The target is the regulatory protein RecX from Candidatus Ornithospirochaeta, or possibly one domain of it: MEAYDKAIKLLATREHTEKEMRAKLKQKGFSNADIDSAIARLIAENSLSERRFAESFIRSRLRKSPEGKALLRLRLKDKGTPASIADEVLSEAWESGMYLKPLAMYYSSIERKKGEESARITLLRKGFTERELKEALSLYFTVSESESIDIE

The starting design is a helical minibinder of 90 residues: SKSLDDLREALRILGQFILVKVESAIENGDYIDNAEELAEYAEELIEFAPKEANDPDEVREAIKKAKERIAEEFGDDFDDVEDEVEEILS

Backbone model:
């Protein structure tokens, strides 16, 4: 199986960064020359896209286990996403307010079980800021947190 | 003369960097000799500011120690976290 064919099978399951793709192909025993050729072809065909990876990654994290912009930026950089792309995609996601409802729901679930201080600390560990939390709560909840949370 | 909150955020970012690197190494099957100790240290950095009513000098000292530890453990990637911290403190 050629490096290109292996890469196409990997991309059929999800988006990849160039760094991830190189690592996986190297692990399968392909030479650097074969990997370089496959990567160049994938980029030329738009089969491999740093931007699409970053967009998909952010959406998935916010849906499954919400994380703040700072932590997501660190994760994207670790995956090999170029800094300019990571910043651009994260700025777009934050300007759209994509994180706000997930953040509010996540806070509420922890706060109900473990209290306000525990919820706040957990969100800071997840990379959210106090300002982001305040905005999310003001948009989705009343002053009283004793009532049921509207998930809609 | 950065605010205490800015210093606390910088310290959290340093701790989060360590956790990201440890998690990535585990995902990739890469060995880290002291992974459990590094993860514990990182959690202490993240929790330091929320649990402590500290003056800025204590937080600055923790930042300095965290930067030194990251440079020692992750040298090639240290510039990435330095850039993030500089954005917060600038």

The site on RecX is mostly helical and rich in positive charge. One part offers Ala70, Leu71 and Leu74, bordered by Arg73, Arg75, Lys77, Lys79 and the acidic Asp78. The other offers Ile121, Leu124 and Arg125, then a loop from Gly127 to Thr129 that leads toward Arg131. The binder's first helix spans both parts, its second lies against target Leu124 and Arg125, and its fourth reaches target Arg73 and Lys77.

All structures and binding effects here come from computation, not measurement. Each variant carries edits to the parent, the best binder so far.

Following the introduction of lysine in place of Glu23 and threonine in place of Pro50, the complex shows greatly impaired predicted binding. In the parent, Glu23 on the first helix forms a salt bridge with target Arg75, and Pro50 on the second rests against target Leu124. The variant cannot be placed reliably on the target. Repulsion between the new lysine and that arginine is a plausible cause, though the threonine may contribute.

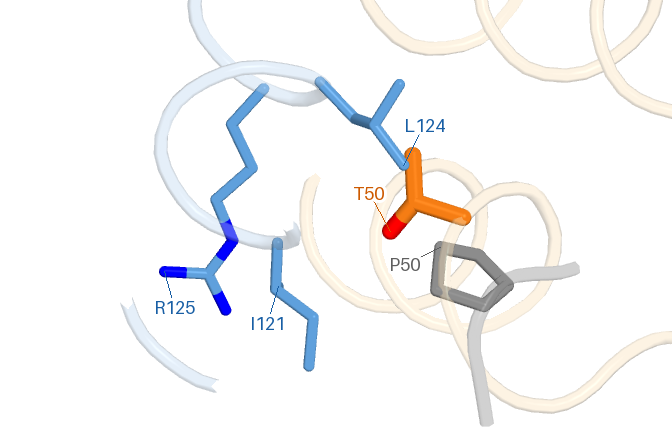
Threonine in place of Pro50, overlaid on the parent's pose near target Ile121, Leu124 and Arg125, with the old side chain gray, the new one orange and target residues blue. Dashes in these pictures mark polar contacts in a single prediction; the text goes by what most predictions agree on, which may be fewer bonds.

Next come arginine in place of Glu23 and lysine in place of Glu47, and the predicted call is sharply reduced binding. The parent's two glutamates pair with target Arg75 and Arg125, respectively. Both edits put a positive charge opposite another, which may be why no dependable binding geometry emerges.

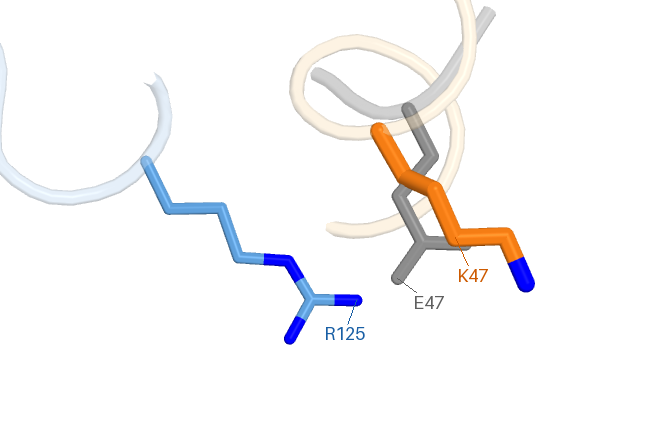
Lysine in place of Glu47, overlaid on the parent's pose beside target Arg125.

The predicted consequence of phenylalanine in place of Ile46 and valine in place of Pro50 is strengthened binding. On the second helix, Ile46 touches only target Arg125, whereas the larger ring also reaches Ile121 and Leu124. The valine meets target Ile121, where the proline met Leu124. Together the edits probably cover this nonpolar patch more fully, and the variant becomes the parent.

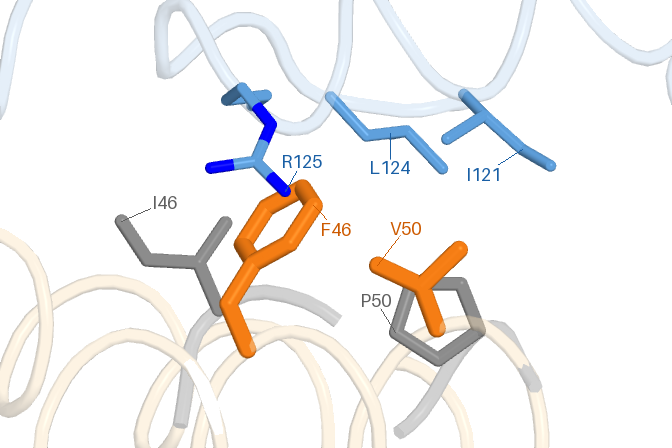
Phenylalanine in place of Ile46 and valine in place of Pro50, with target Ile121, Leu124 and Arg125.

The computed verdict on leucine in place of Gln16 and aspartate in place of Glu84 is improved binding. In the current parent, Gln16 on the first helix hydrogen bonds to the backbone of target Arg125. Leucine exchanges that bond for light contact with target Leu71, Leu74, Arg125 and Gly127, surroundings that may suit a nonpolar side chain. On the fourth helix, aspartate gives up contact with target Ala70, keeps the salt bridge to Arg73 and adds one to Lys77. Elsewhere, binder Arg12 gains a hydrogen bond to the backbone of target Leu124. Either edit could account for the gain, and both are carried forward.

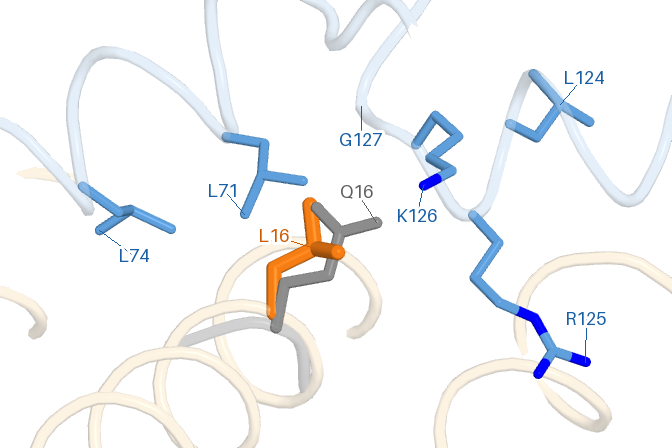
Leucine in place of Gln16, among target Leu71, Leu74 and the stretch from Leu124 to Gly127.

If this parent receives tyrosine in place of Phe17 and isoleucine in place of Glu43, it is expected to bind far less strongly. Either ring at position 17 only grazes target Leu74. The clearer change is on the second helix, where Glu43 pairs with target Arg125 and isoleucine finds no lasting contact. Losing that salt bridge may matter, but a cost from the tyrosine hydroxyl cannot be excluded.

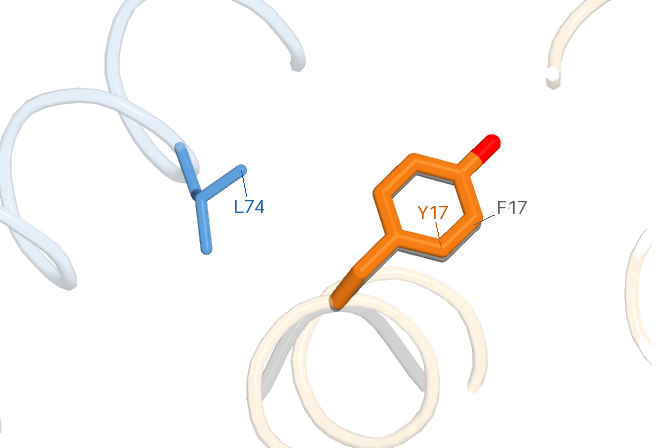
Tyrosine in place of Phe17, beside target Leu74.

Following edits that put lysine in place of Glu23 and tyrosine in place of Phe46, modelled binding is severely impaired. The parent uses Glu23 to pair with target Arg75 and Phe46 to cover target Leu124 and Arg125, while the variant has no trustworthy placement. The tyrosine's effect is unresolved, but a positive charge at position 23 again accompanies a large loss, which points toward the charge reversal.

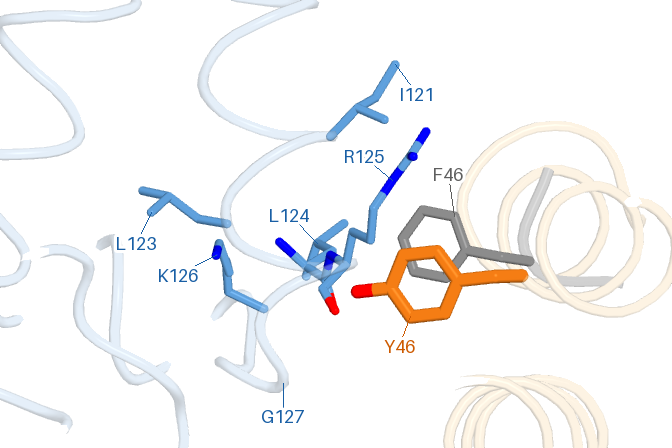
Tyrosine in place of Phe46, overlaid on the parent's pose near target Ile121 and Leu123 through Gly127.

For tryptophan in place of Phe17 and asparagine in place of Ser24, the predicted call is much reduced binding. Tryptophan sits more firmly against target Leu74 than phenylalanine does. However, the serine's hydrogen bond to target Asp78 disappears, and asparagine only brushes that residue and Arg75. Binder Val20 also loses touch with target Asp78, and binder Glu23 loses its salt bridge. Added packing apparently does not make up for disturbing this cluster, whichever edit is responsible.

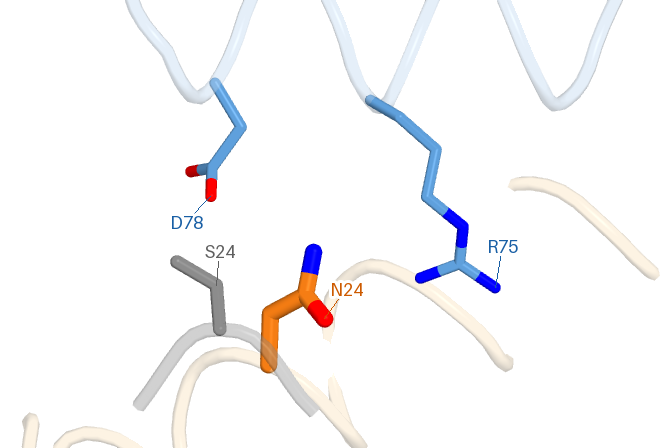
Asparagine in place of Ser24, with target Arg75 and Asp78.

The computed consequence of asparagine in place of Lys21 and lysine in place of Ser24 is greatly weakened binding. Both parent residues hold target Asp78, the lysine through a salt bridge and the serine through a hydrogen bond. The variant yields no reliable complex, suggesting that a positive charge one helical turn along cannot substitute for the original arrangement.

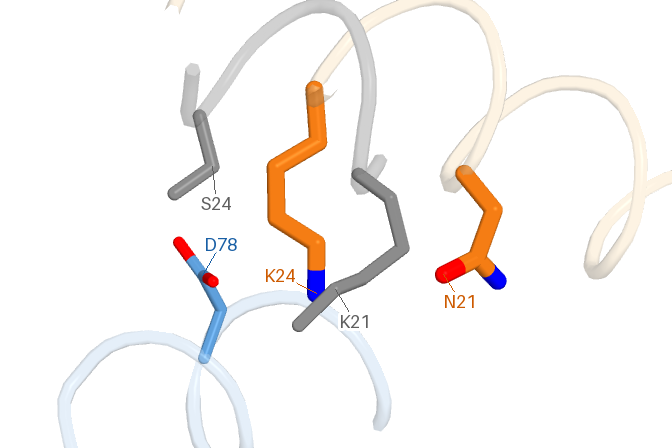
Lysine in place of Ser24 and asparagine in place of Lys21, near target Asp78.

The predicted verdict on aspartate in place of Val20 and aspartate in place of Glu47 is steeply reduced binding. Val20 nestles among target Leu74, Arg75 and Asp78, while binder Glu47 has no persistent contact in this parent. The variant's placement is uncertain, but position 20 is the likelier culprit: a carboxylate there would be partly shielded from water and close to another acid.

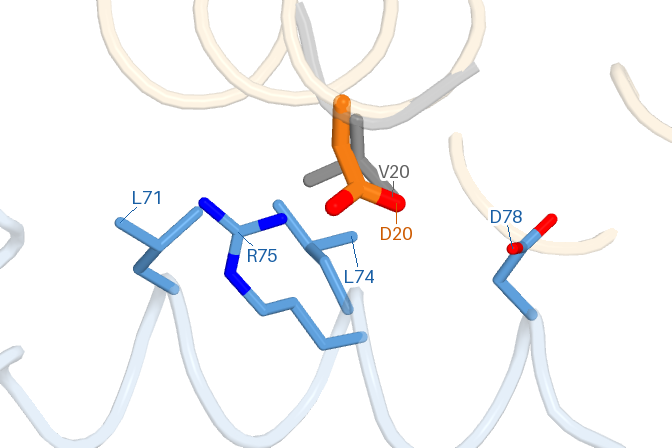
Aspartate in place of Val20, overlaid on the parent's pose among target Leu71, Leu74, Arg75 and Asp78.

If the binder takes glutamine in place of Arg12 and proline in place of Ala35, it is predicted to bind more strongly. Glutamine keeps the arginine's hydrogen bond to the backbone of target Leu124, lies against that residue, and adds a bond to the backbone of Phe128. Nearby, binder Asp6 and Glu9 gain salt bridges to target Arg131. Removing a positive charge may help the first helix settle against this basic region. Position 35 on the second helix makes no stable target contact before or after, though proline could affect the binder's shape. Both edits enter the parent.

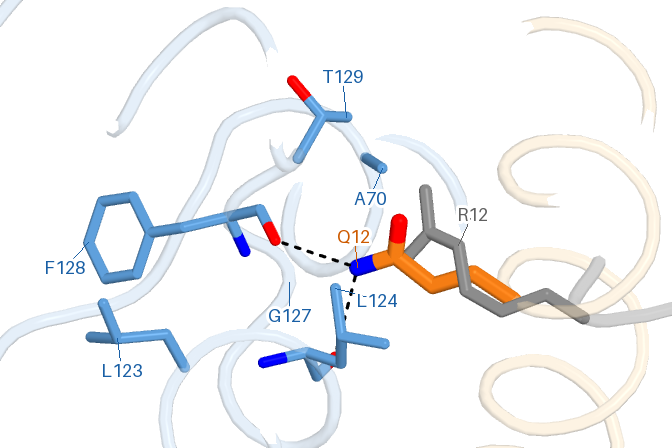
Glutamine in place of Arg12, with target Ala70, Leu123, Leu124 and the loop from Gly127 to Thr129.

Following the introduction of leucine in place of Glu9 and arginine in place of Glu43, the complex shows impaired predicted binding. Glu9 lies against target Thr129 and pairs with Arg131, whereas leucine merely skims the threonine. Binder Asp6 loses its salt bridge too, and arginine at position 43 gives up the pairing with target Arg125. Less charge complementarity is a reasonable explanation.

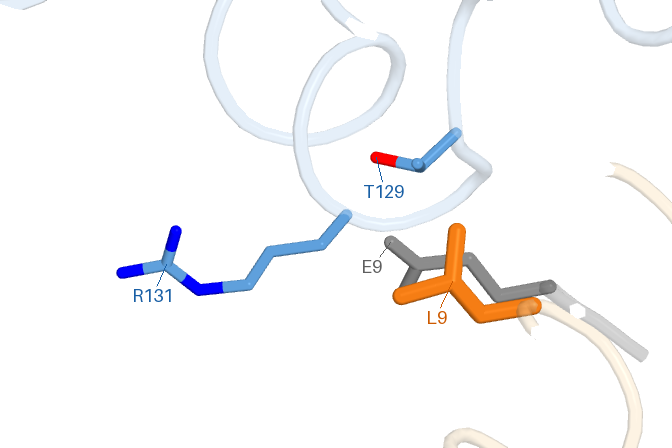
Leucine in place of Glu9, with target Thr129 and Arg131.

With asparagine in place of Asp5 and aspartate in place of Glu9, the predicted call is little effect on binding. Asp5 has only glancing contact with target Arg131 and Lys134, and asparagine has none that persists. The shorter acid at position 9 loses the bridge to target Arg131 and scarcely reaches Thr129. That particular bridge therefore looks dispensable, at least while a negative charge stays nearby.

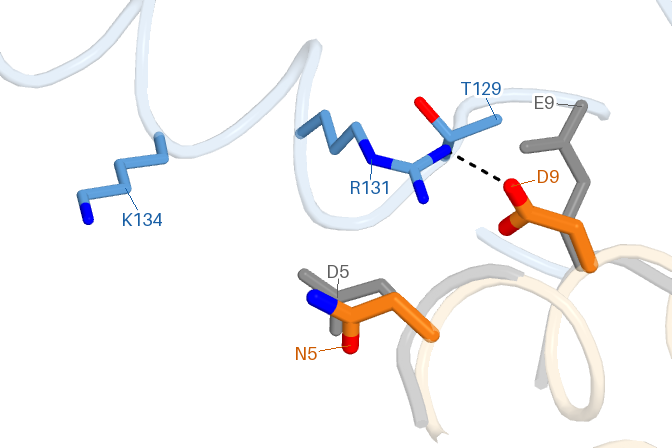
Aspartate in place of Glu9 and asparagine in place of Asp5, with target Thr129, Arg131 and Lys134.

The modelled consequence of asparagine in place of Glu43 and tyrosine in place of Asp84 is roughly preserved binding. Asparagine keeps only a faint contact with target Arg125. Tyrosine trades salt bridges to target Arg73 and Lys77 for packing against Arg73 and Leu74, while binder Glu87 picks up a bridge to target Arg73. These gains may offset the losses. Since the Glu43 bridge can go here, its loss alone may not explain the large drop with isoleucine at 43 and tyrosine at 17. The parent is retained.

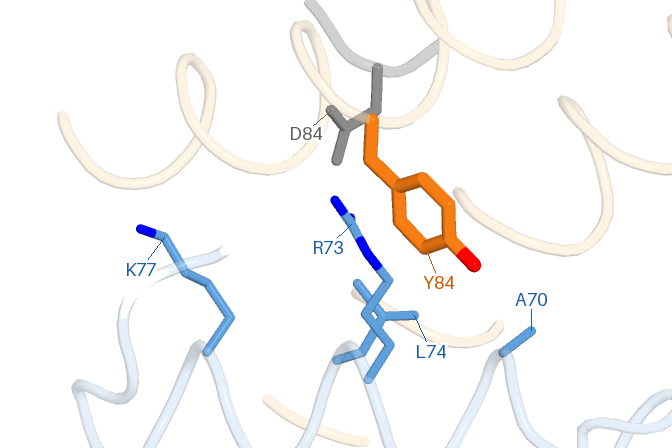
Tyrosine in place of Asp84, with target Ala70, Arg73, Leu74 and Lys77.

The computed verdict on glutamate in place of Asp5 and aspartate in place of Glu23 is essentially unchanged binding. The longer acid at position 5 forms salt bridges with target Arg131 and Lys134 but also approaches target Glu130, which may cancel the benefit. Aspartate at 23 maintains the bridge to target Arg75, suggesting that charge matters more than length there. Neither edit is kept.

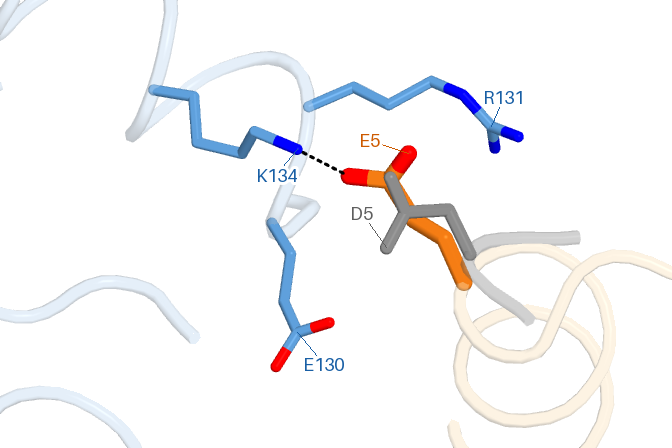
Glutamate in place of Asp5, with target Glu130, Arg131 and Lys134.

If the parent is given glycine in place of Gln12 and alanine in place of Val20, it is expected to bind much less strongly. Glycine loses the hydrogen bonds to the backbone of target Leu124 and Phe128, and it generally destabilizes helices. Alanine only just reaches target Leu71 and Leu74, where valine fits against Leu74, Arg75 and Asp78. Binder Lys21 also loses its salt bridge. Either truncation could loosen the first helix's hold.

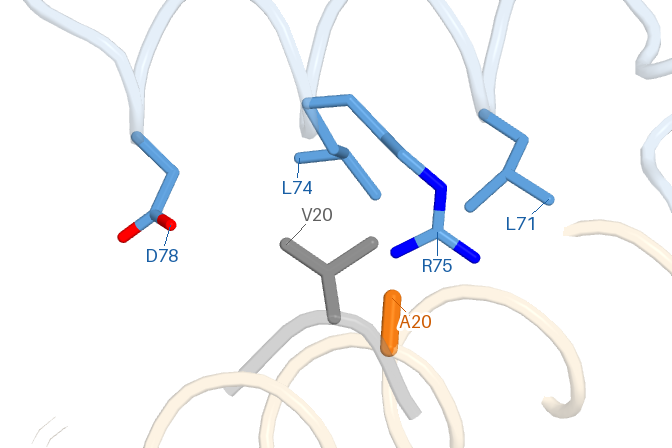
Alanine in place of Val20, with target Leu71, Leu74, Arg75 and Asp78.

Following edits that put tyrosine in place of Gln12 and threonine in place of Ser24, predicted binding is heavily impaired. The local contacts do not explain this. Tyrosine retains the glutamine's backbone partners and extends over target Gly127 to Thr129, and threonine still hydrogen bonds to target Asp78. Binder Leu16, Phe46 and Glu47 do lose packing against target Arg125, Leu124 and Ile121, respectively, so the added bulk may displace other parts of the interface.

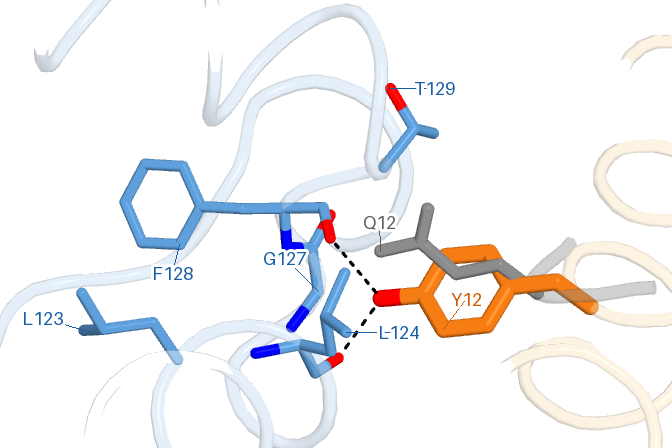
Tyrosine in place of Gln12, with target Leu123, Leu124, Gly127, Phe128 and Thr129.

For lysine in place of Glu47 and leucine in place of Val59, the predicted call is about the same binding. Both glutamate and lysine at 47 lean on target Ile121, and neither residue at 59, on the third helix, engages the target steadily. This tolerance suggests that arginine at 23 drove the earlier loss when paired with lysine at 47, although the parent has since changed. These edits are not carried forward.

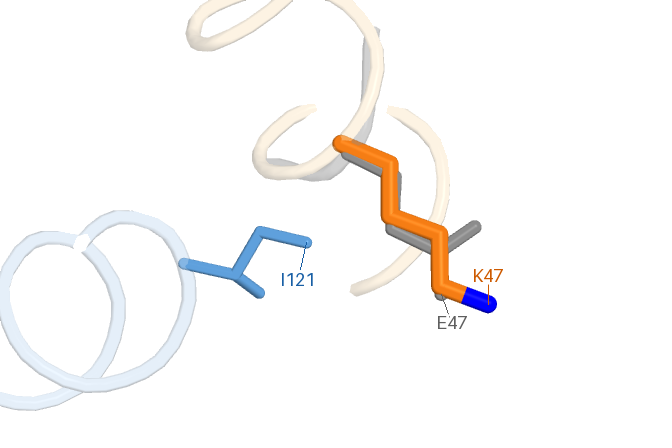
Lysine in place of Glu47, beside target Ile121.

The best design overall has glutamine in place of Arg12, leucine in place of Gln16, proline in place of Ala35, phenylalanine in place of Ile46, valine in place of Pro50 and aspartate in place of Glu84. It is predicted to bind far better than the starting design, with a confidently modelled interface.

Its sequence is: SKSLDDLREALQILGLFILVKVESAIENGDYIDNPEELAEYAEELFEFAVKEANDPDEVREAIKKAKERIAEEFGDDFDDVEDDVEEILS

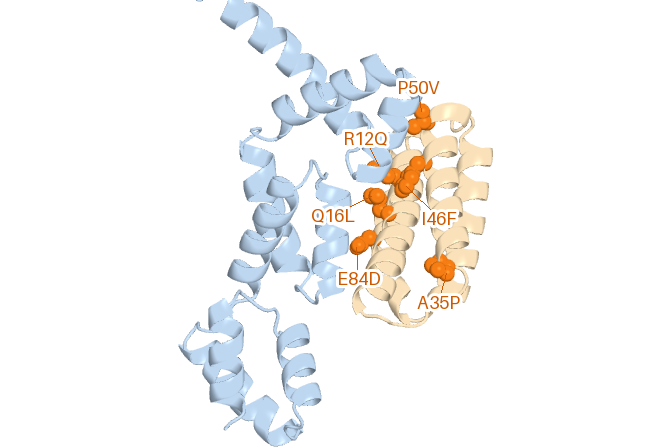
The whole final complex, with the target pale blue, the binder pale orange and side chains that differ from the start as orange spheres.

Against this target, the predictions favor a first helix that combines nonpolar packing with well-placed polar groups. That means glutamine at 12 for the backbone of target Leu124 and Phe128, leucine at 16 between the two parts of the site, and valine at 20 against target Leu74. It also means lysine at 21 and serine at 24 for target Asp78, and an acid of either length at 23 for target Arg75. On the second helix, they favor phenylalanine at 46 and valine at 50 over the patch around target Leu124. Acids at binder positions 6, 9, 43 and 84 complement the basic rim, though several of their salt bridges appear replaceable.

Because the edits come in pairs, preferences at single positions remain inferences. With that caution, the predictions argue against a positive charge at 23, a charged or smaller side chain at 20, and moving the lysine from 21 to 24. They also disfavor variants with glycine or tyrosine at 12, larger rings at 17 or bulkier residues at 24, even where these add local contacts.